Mutating a minibinder against a DUF3577 domain-containing protein

The target is a DUF3577 domain-containing protein from Gammaproteobacteria.

Target sequence: MSKPTENTTTSSATAENNRYFNEYANGIGYLNSIREFGAEGKPERYAAQVSVIQGPADNVHYEYHDLVISSETVLGVVLEHREAIEAEDANVLIRFNMANPRAKAFIYKQGERAGELGAAIGGFLTRIHSMKINGELVYEDQRTFDDHEGTPQVANG

Starting minibinder: SDAARDEMMRRASQFFSVRKEALALLARRAAEGHDPSDNATSMELEQAINGTKLKINEFKAKGYAGFSDEANLELARELVREAKQVRALMRELQ

The two are predicted to dock like this:
């Protein structure tokens, strides 16, 4: 997060704000659950599990993503619809952007895949373009351009 | 038939009850400071409960009338296995 206290035209603020190397992706997936982490009702971090849709339309498969919610706008939308996201009778479909995918590996302990290597894709959920609940549009991001929102910058600092 | 459809729907309802318990467990663990992204059992549990939910809902969206008794009963048997697996993962986390 930058501390913009000046607005001179000679500033290199944009170049300084982009000093992190980021990889970007976008997709369509089901937003299935939200987790919050942190002590005593003061969550430090929110994460979302997204089942990203891939493959041919008549034989899709899901790539599970575990994404840190890195945008206040995205967080607000997600928390507003949390009950629906976790409900048994609703599918919450999002069109979204993410940053910095990375594999998280594990070994299945149960079922037919027990002992096999599994994975989830970690990263940051940086933007939700639209959200549909059982086919009904409930949120649409009206911004047509955003070159920095939700992108990890100096977030650790 | 109505009987095969009713069996599938009954097993789906039972699975969603198990999923609700699993989500509550995951939420309690997160509130206690356990990061599920650092715990393989928690990652597997979340994938199982959400993956099976999506399968049930896709089946429902395609309509029960479009599926044979064999397809309904096959899903019903799978849901019994998935619920058992989910409960085993939950026991390991508790």
């Amino acid at each position: 997060m930058s501390k913009p206290t000046e607005n001179t035209t000679t500033s290199s603020a944009t170049a300084e704000n982009n000093r992190y190397f980021n990889e970007y992706a976008n997709g369509i997936g089901y937003l299935n659950s939200i987790r919050e982490f942190g002590a005593e009702g003061k969550p430090e971090r929110y994460a979302a599990q997204v089942s990203v849709i891939q493959g041919p339309a008549d034989n899709v498969h899901y790539e599970y993503h575990d994404l840190v919610i890195s945008s206040e706008t995205v967080l607000g939308v997600v928390l507003e619809h949390r009950e629906a996201i976790e409900a048994e009778d609703a599918n919450v479909l999002i069109r979204f952007n993410m940053a910095n995918p990375r594999a998280k590996a594990f070994i299945y302990k149960q079922g037919e895949r027990a002992g096999e290597l599994g994975a989830a894709i970690g990263g940051f959920l940086t933007r939700i373009h639209s959200m549909k609940i059982n086919g009904e549009l409930v949120y649409e991001d009206q911004r047509t351009f955003d070159d920095h929102e939700g992108t990890p910058q100096v977030a650790n600092g | 038939s109505d009987a095969a459809r009713d069996e599938m729907m009954r097993r789906a309802s039972q699975f969603f009850s198990v999923r609700k318990e699993a989500l509550a467990l995951l939420a309690r663990r997160a509130a206690e400071g356990h990061d599920p992204s650092d715990n393989a059992t928690s990652m597997e549990l979340e994938q199982a409960i959400n993956g099976t939910k999506l399968k049930i809902n896709e089946f429902k969206a395609k309509g029960y009338a479009g599926f044979s008794d064999e397809a309904n009963l096959e899903l019903a048997r799978e849901l019994v296995r998935e619920a058992k697996q989910v409960r085993a993962l939950m026991r390991e986390l508790q």

All structures and binding outcomes here are computer predictions, not laboratory measurements.

The first design paired H34F with E44Y. The binder's H34 sat in a loop with no steady target contact, while E44, on helix 2, lay against the target's F106, Y108 and K109 and hydrogen-bonded to the backbone of K109 and Q110. With these mutations, the binder's predicted hold on the target loosened sharply, and the starting design remained the current lead. The model could no longer place the binder with confidence. Losing the glutamate's backbone bonds is a plausible cause, although the two mutations cannot be judged separately.

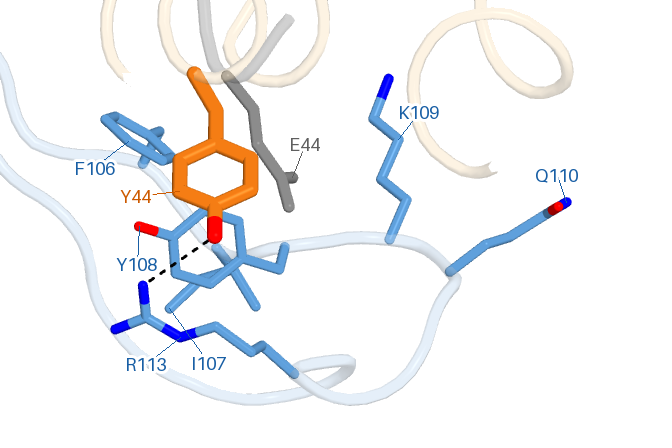
E44Y near the target's F106, Y108, K109 and Q110, with the old side chain in gray, the new one in orange and target residues in blue. Here and below, any dashes link polar atoms that lie close in one sampled model; the discussion ignores those that don't recur across predictions.

Next came A40G, on helix 2, where the alanine only grazed the target's F106. Introduced into this binder, it was a predicted improvement for binding, and the design became the current lead. Glycine still just brushed F106, and the binder's N57 lost a hydrogen bond to the backbone of target E88. The contacts do not explain the gain, though removing a methyl group may have eased a tight fit.

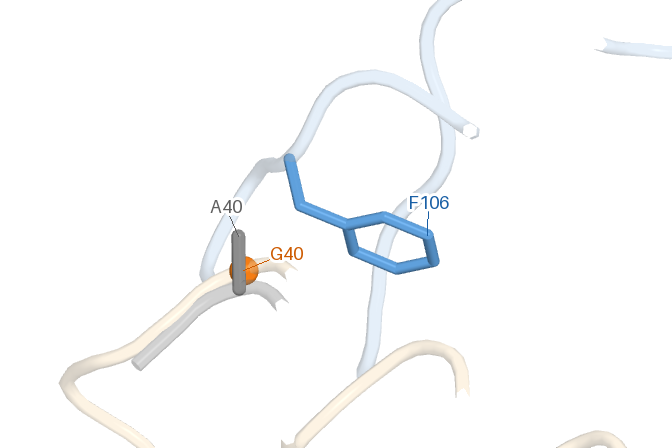
A40G beside the target's F106.

A30W changed a helix 1 alanine that rested on the target's F37. There was reason to expect much weaker binding, and the mutation was dropped. No reliable bound arrangement emerged. Aromatic rings often pair well, but a spot that suits a methyl group probably had no room for tryptophan.

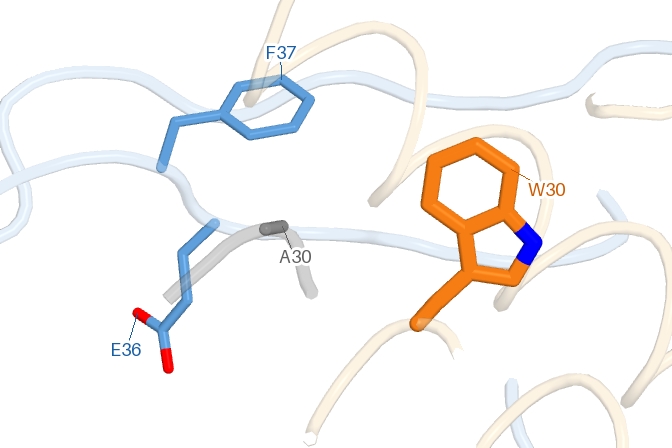
A30W, laid onto the earlier design's pose, with the target's E36 and F37.

On helix 3, Q85D shortened a glutamine that touched the target's loop residues Q110 and G111. Predicted binding held steady, so the current lead kept its glutamine. Aspartate retained the contact with Q110 but not G111, and the binder's N57 regained its bond to the backbone of target E88. Reaching G111 seemed to matter little.

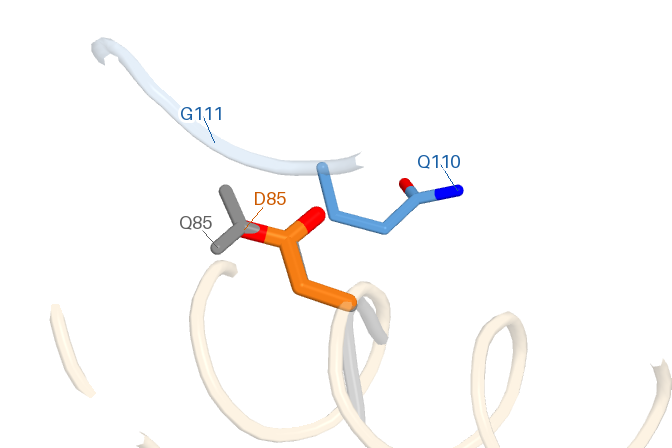
Q85D with the target's Q110 and G111.

D35E lengthened an acidic residue in the loop between helices 1 and 2. The aspartate formed a salt bridge with the target's R45 but also sat near the negative charge of its D66. With D35E, the modelled hold on the target tightened, and the mutation joined A40G in the current lead.

Glutamate kept the salt bridge, leaned on the target's F37 and no longer crowded D66. The extra methylene probably let it reach the arginine with less repulsion. Elsewhere, binder F16 met target D89, binder P36 met target A47, and binder S37 traded a hydrogen bond with target K104 for one with D66.

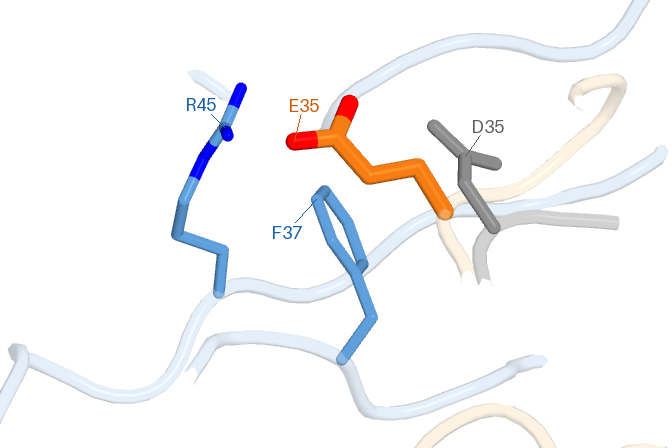
D35E with the target's F37 and R45.

Q85D was then tried on this new background, where the glutamine touched only the target's Q110. It was a neutral change for predicted binding and was not kept. Aspartate made the same contact, suggesting that the shorter side chain sufficed, while binder S37 lost a backbone hydrogen bond to target K104.

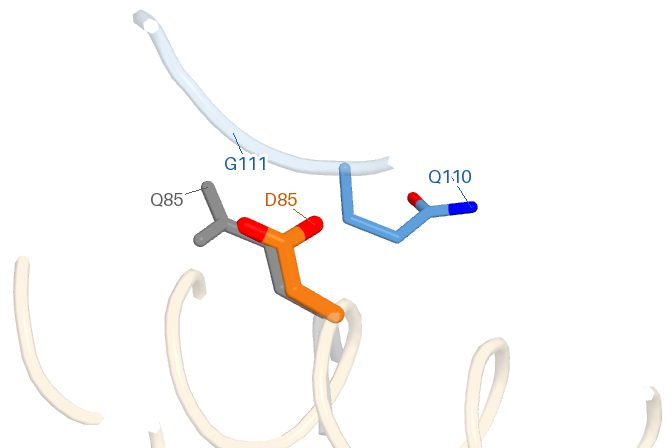
Q85D alongside the target's Q110 and G111.

The next design combined T41Y on helix 2 with E92D on helix 3. Both original residues engaged the target's K109, T41 through a hydrogen bond and E92 through packing and a salt bridge. The prediction was for far weaker binding, and the current lead stood.

Tyrosine lay against K109 without the hydrogen bond, and the shorter aspartate bonded to the target's Q110 instead. Contacts also shifted elsewhere, including loss of the bond from binder S37 to target D66. Depriving the lysine of these polar partners likely hurt, but neither mutation can be blamed alone.

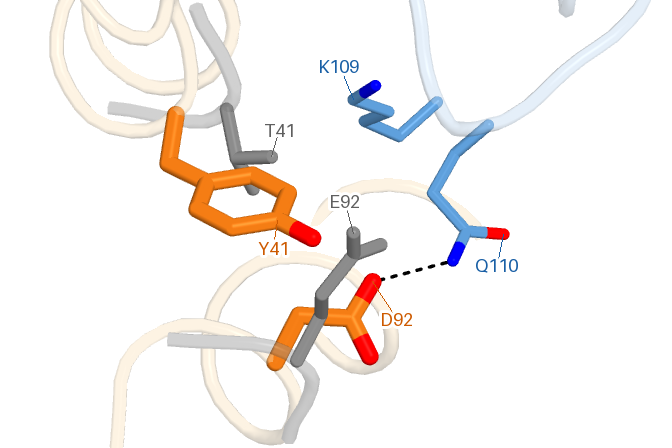
T41Y and E92D with the target's K109 and Q110.

A24E placed a charge on helix 1, where the alanine had no lasting contact with the target. Computed binding stayed about the same, and alanine was retained. The binder's Q47 gained a backbone hydrogen bond to the target's Y64, but the glutamate itself found no partner, probably because it lay outside the interface.

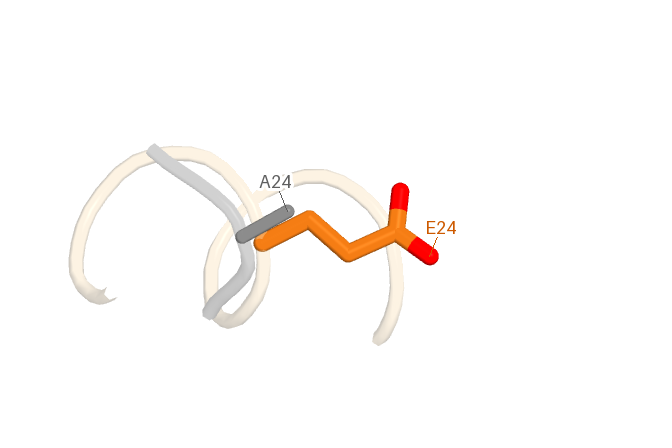
A24E, with no target residue close enough to be drawn.

G40L put a large hydrophobic side chain where the binder's glycine skimmed the target's F106. The predicted grip loosened greatly, so glycine stayed. Leucine did pack against F106, but binder F16, P36 and S37 lost their respective contacts with target D89, A47 and D66. With glycine ahead of alanine and leucine far behind glycine, the likely explanation is that bulk here keeps the binder from settling onto the target.

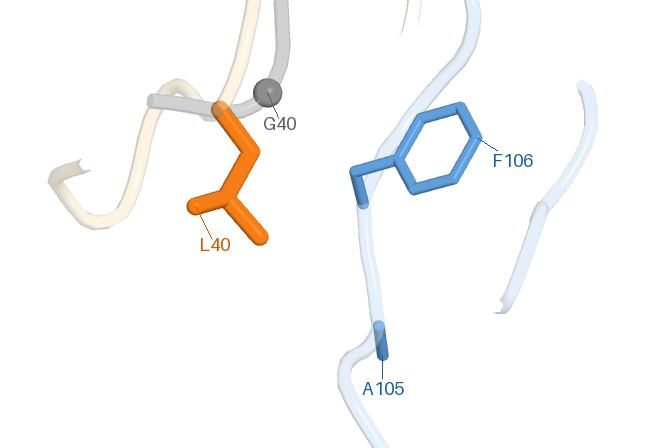
G40L with the target's A105 and F106.

A30Y and Q47Y were introduced together. The binder's A30 rested on target F37, while Q47, on helix 2, nestled against target Y64 and F106 and hydrogen-bonded to the backbone of A119. The pair was a major setback for predicted binding and was discarded. The model found no convincing way to seat the binder. A ring at position 30 may have been enough, as tryptophan was, so the effect of Q47Y remains unknown.

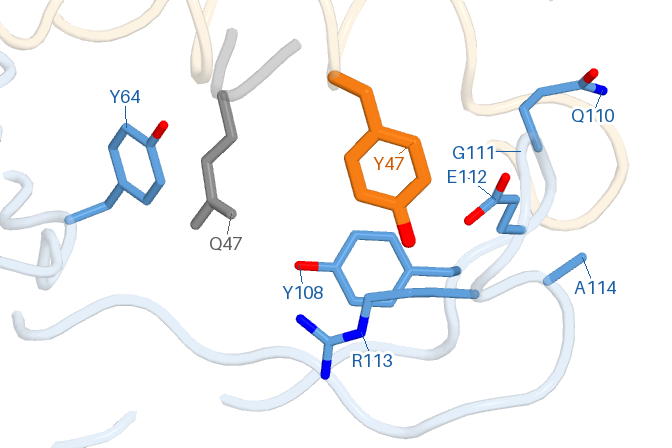
Q47Y, laid onto the earlier design's pose, near target residues including Y64, Y108 and Q110.

N50L replaced a helix 2 asparagine that packed against the target's N32 and Q49 and hydrogen-bonded to its S33 and Q49. Binding was expected to be much weaker, and the current lead was unchanged. Leucine touched target N32, S51 and Y64 but could form no side-chain hydrogen bonds. Binder Q47 and N57 gained bonds, while F16, R19 and P36 lost contacts. A greasy side chain probably fitted poorly on this largely polar patch.

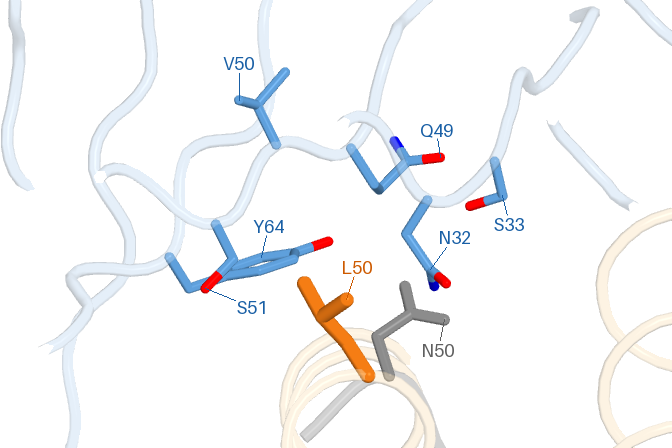
N50L among the target's N32, S33, Q49, S51 and Y64.

Another design coupled A27S with N50D. The binder's A27, on helix 1, had no consistent target contact, and N50 was the asparagine bonded to target S33 and Q49. With this pair, predicted binding improved, and both mutations entered the current lead.

Serine only brushed the target's R35. Aspartate kept the packing on target N32 but lost the asparagine's hydrogen bonds, so those were apparently dispensable. Binder A30 picked up target R35 and binder Q47 bonded to target Y108, while binder N57 lost a bond to the backbone of target A90. Aspartate preserves the small, polar shape that leucine lacked, but the contacts offer no clear reason for the gain.

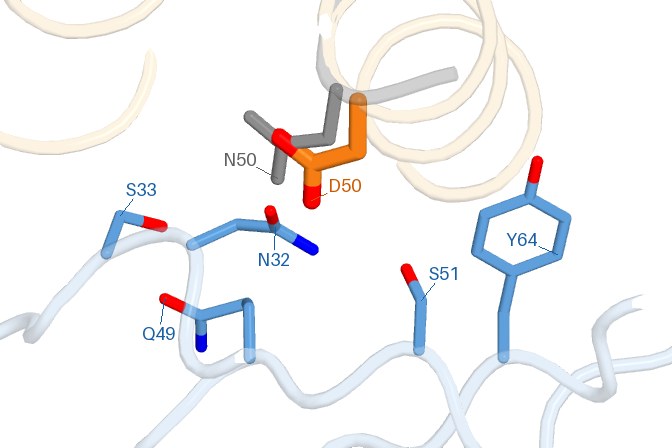
N50D with the target's N32, S33, Q49, S51 and Y64.

F16L exchanged a helix 1 phenylalanine that lay across the target's E88 and D89. The modelled hold was essentially unchanged, and phenylalanine stayed. Leucine touched only E88, and binder Q47 lost its bond to target Y108. An aromatic ring did not appear essential against this loop.

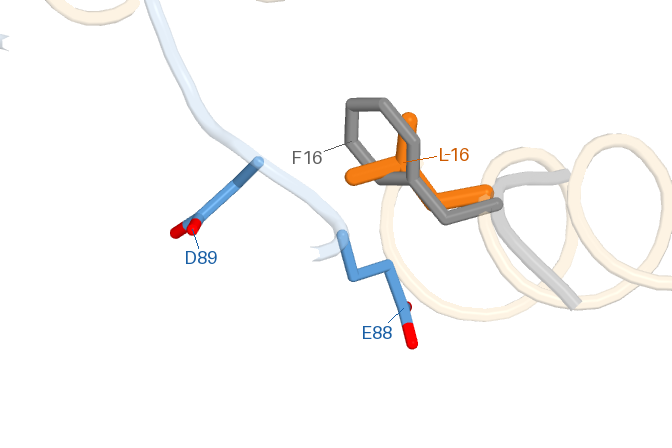
F16L with the target's E88 and D89.

Q85N shortened the binder glutamine resting on the target's Q110. It was predicted to be neutral for binding and was not carried forward. Asparagine maintained the contact, again suggesting that length mattered little here.

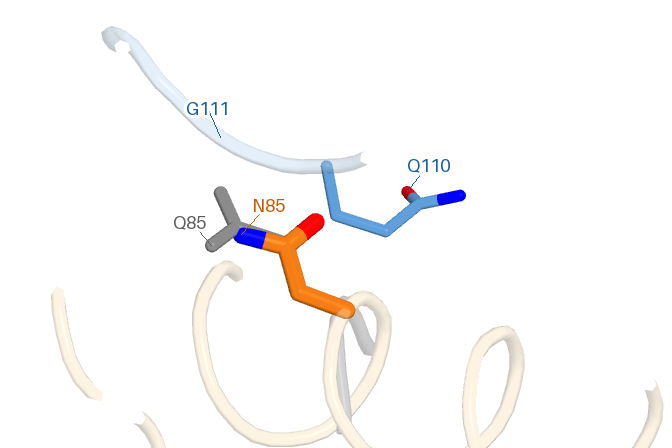
Q85N with the target's Q110 and G111.

Q85D was also tested in the current lead, whose glutamine still touched target Q110. There was reason to expect neither stronger nor weaker binding, so glutamine remained. Aspartate touched Q110 too, and this contact seemed indifferent to the added charge.

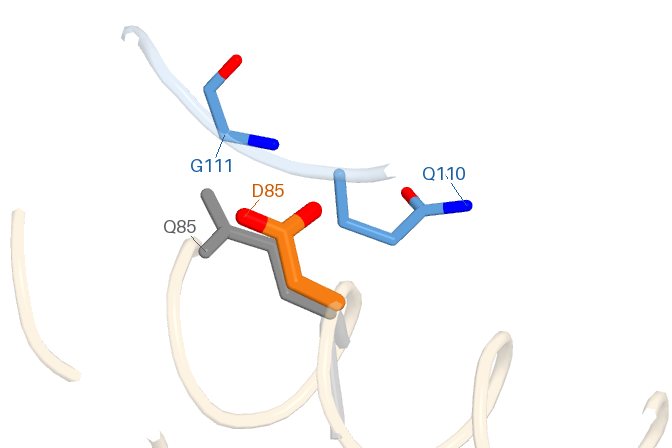
Q85D next to the target's Q110 and G111.

S27A restored the original alanine where the binder's serine grazed the target's R35. Predicted binding held level, and the current lead kept serine. Alanine made the same faint contact. Because this design retained D50 and fared about as well, N50D was the likely source of the pair's earlier gain.

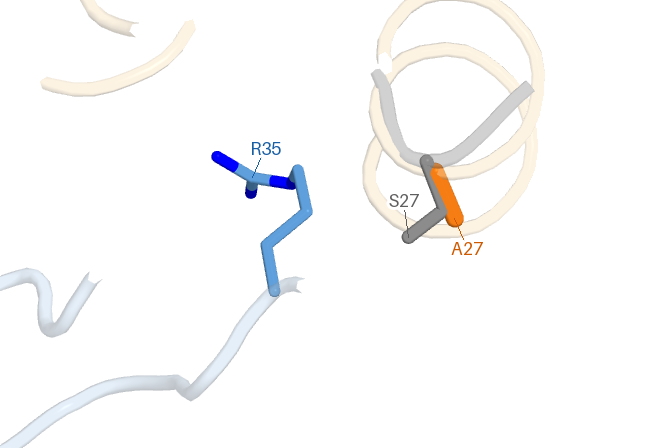
S27A near the target's R35.

The best design overall carried A27S, D35E, A40G and N50D. It had a confidently modelled interface and was predicted to bind far better than the start.

Final minibinder: SDAARDEMMRRASQFFSVRKEALALLSRRAAEGHEPSDNGTSMELEQAIDGTKLKINEFKAKGYAGFSDEANLELARELVREAKQVRALMRELQ

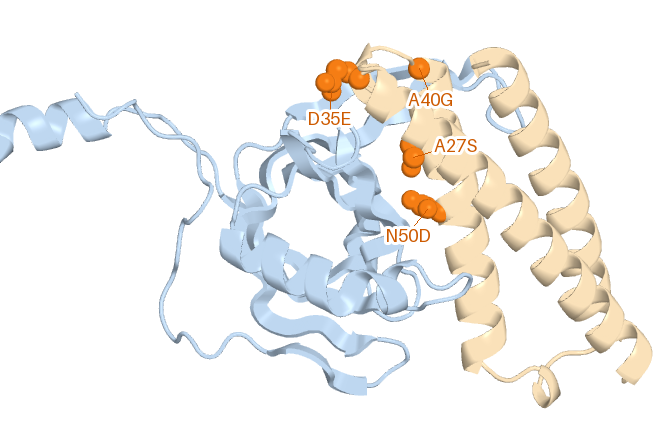
The final complex, with the target in pale blue, the binder in pale orange and side chains that differ from the start as orange spheres.

For this target, the predictions favor a binder whose helix 2 fits closely against the strands and supplies polar partners. In the best model, binder E44 bonded to the backbone of target K109 and Q110, Q47 sat against target Y64 and F106, and T41 and E92 engaged target K109. These are worth preserving, although they were only changed in paired mutations. Binder M43, E46, K53, L54, E58 and K60 also contributed contacts but were never varied.

The clearest predicted preferences are for glycine at binder position 40 beside target F106, glutamate at 35 to reach target R45 while clearing D66, and a small polar residue at 50, probably best as aspartate. Alanine at 30 suits the space by target F37, while binder positions 16, 24, 27 and 85 tolerated the alternatives tried. The predictions argue against large rings at 30, leucine at 40 or 50, and stripping the target's K109 of its polar partners.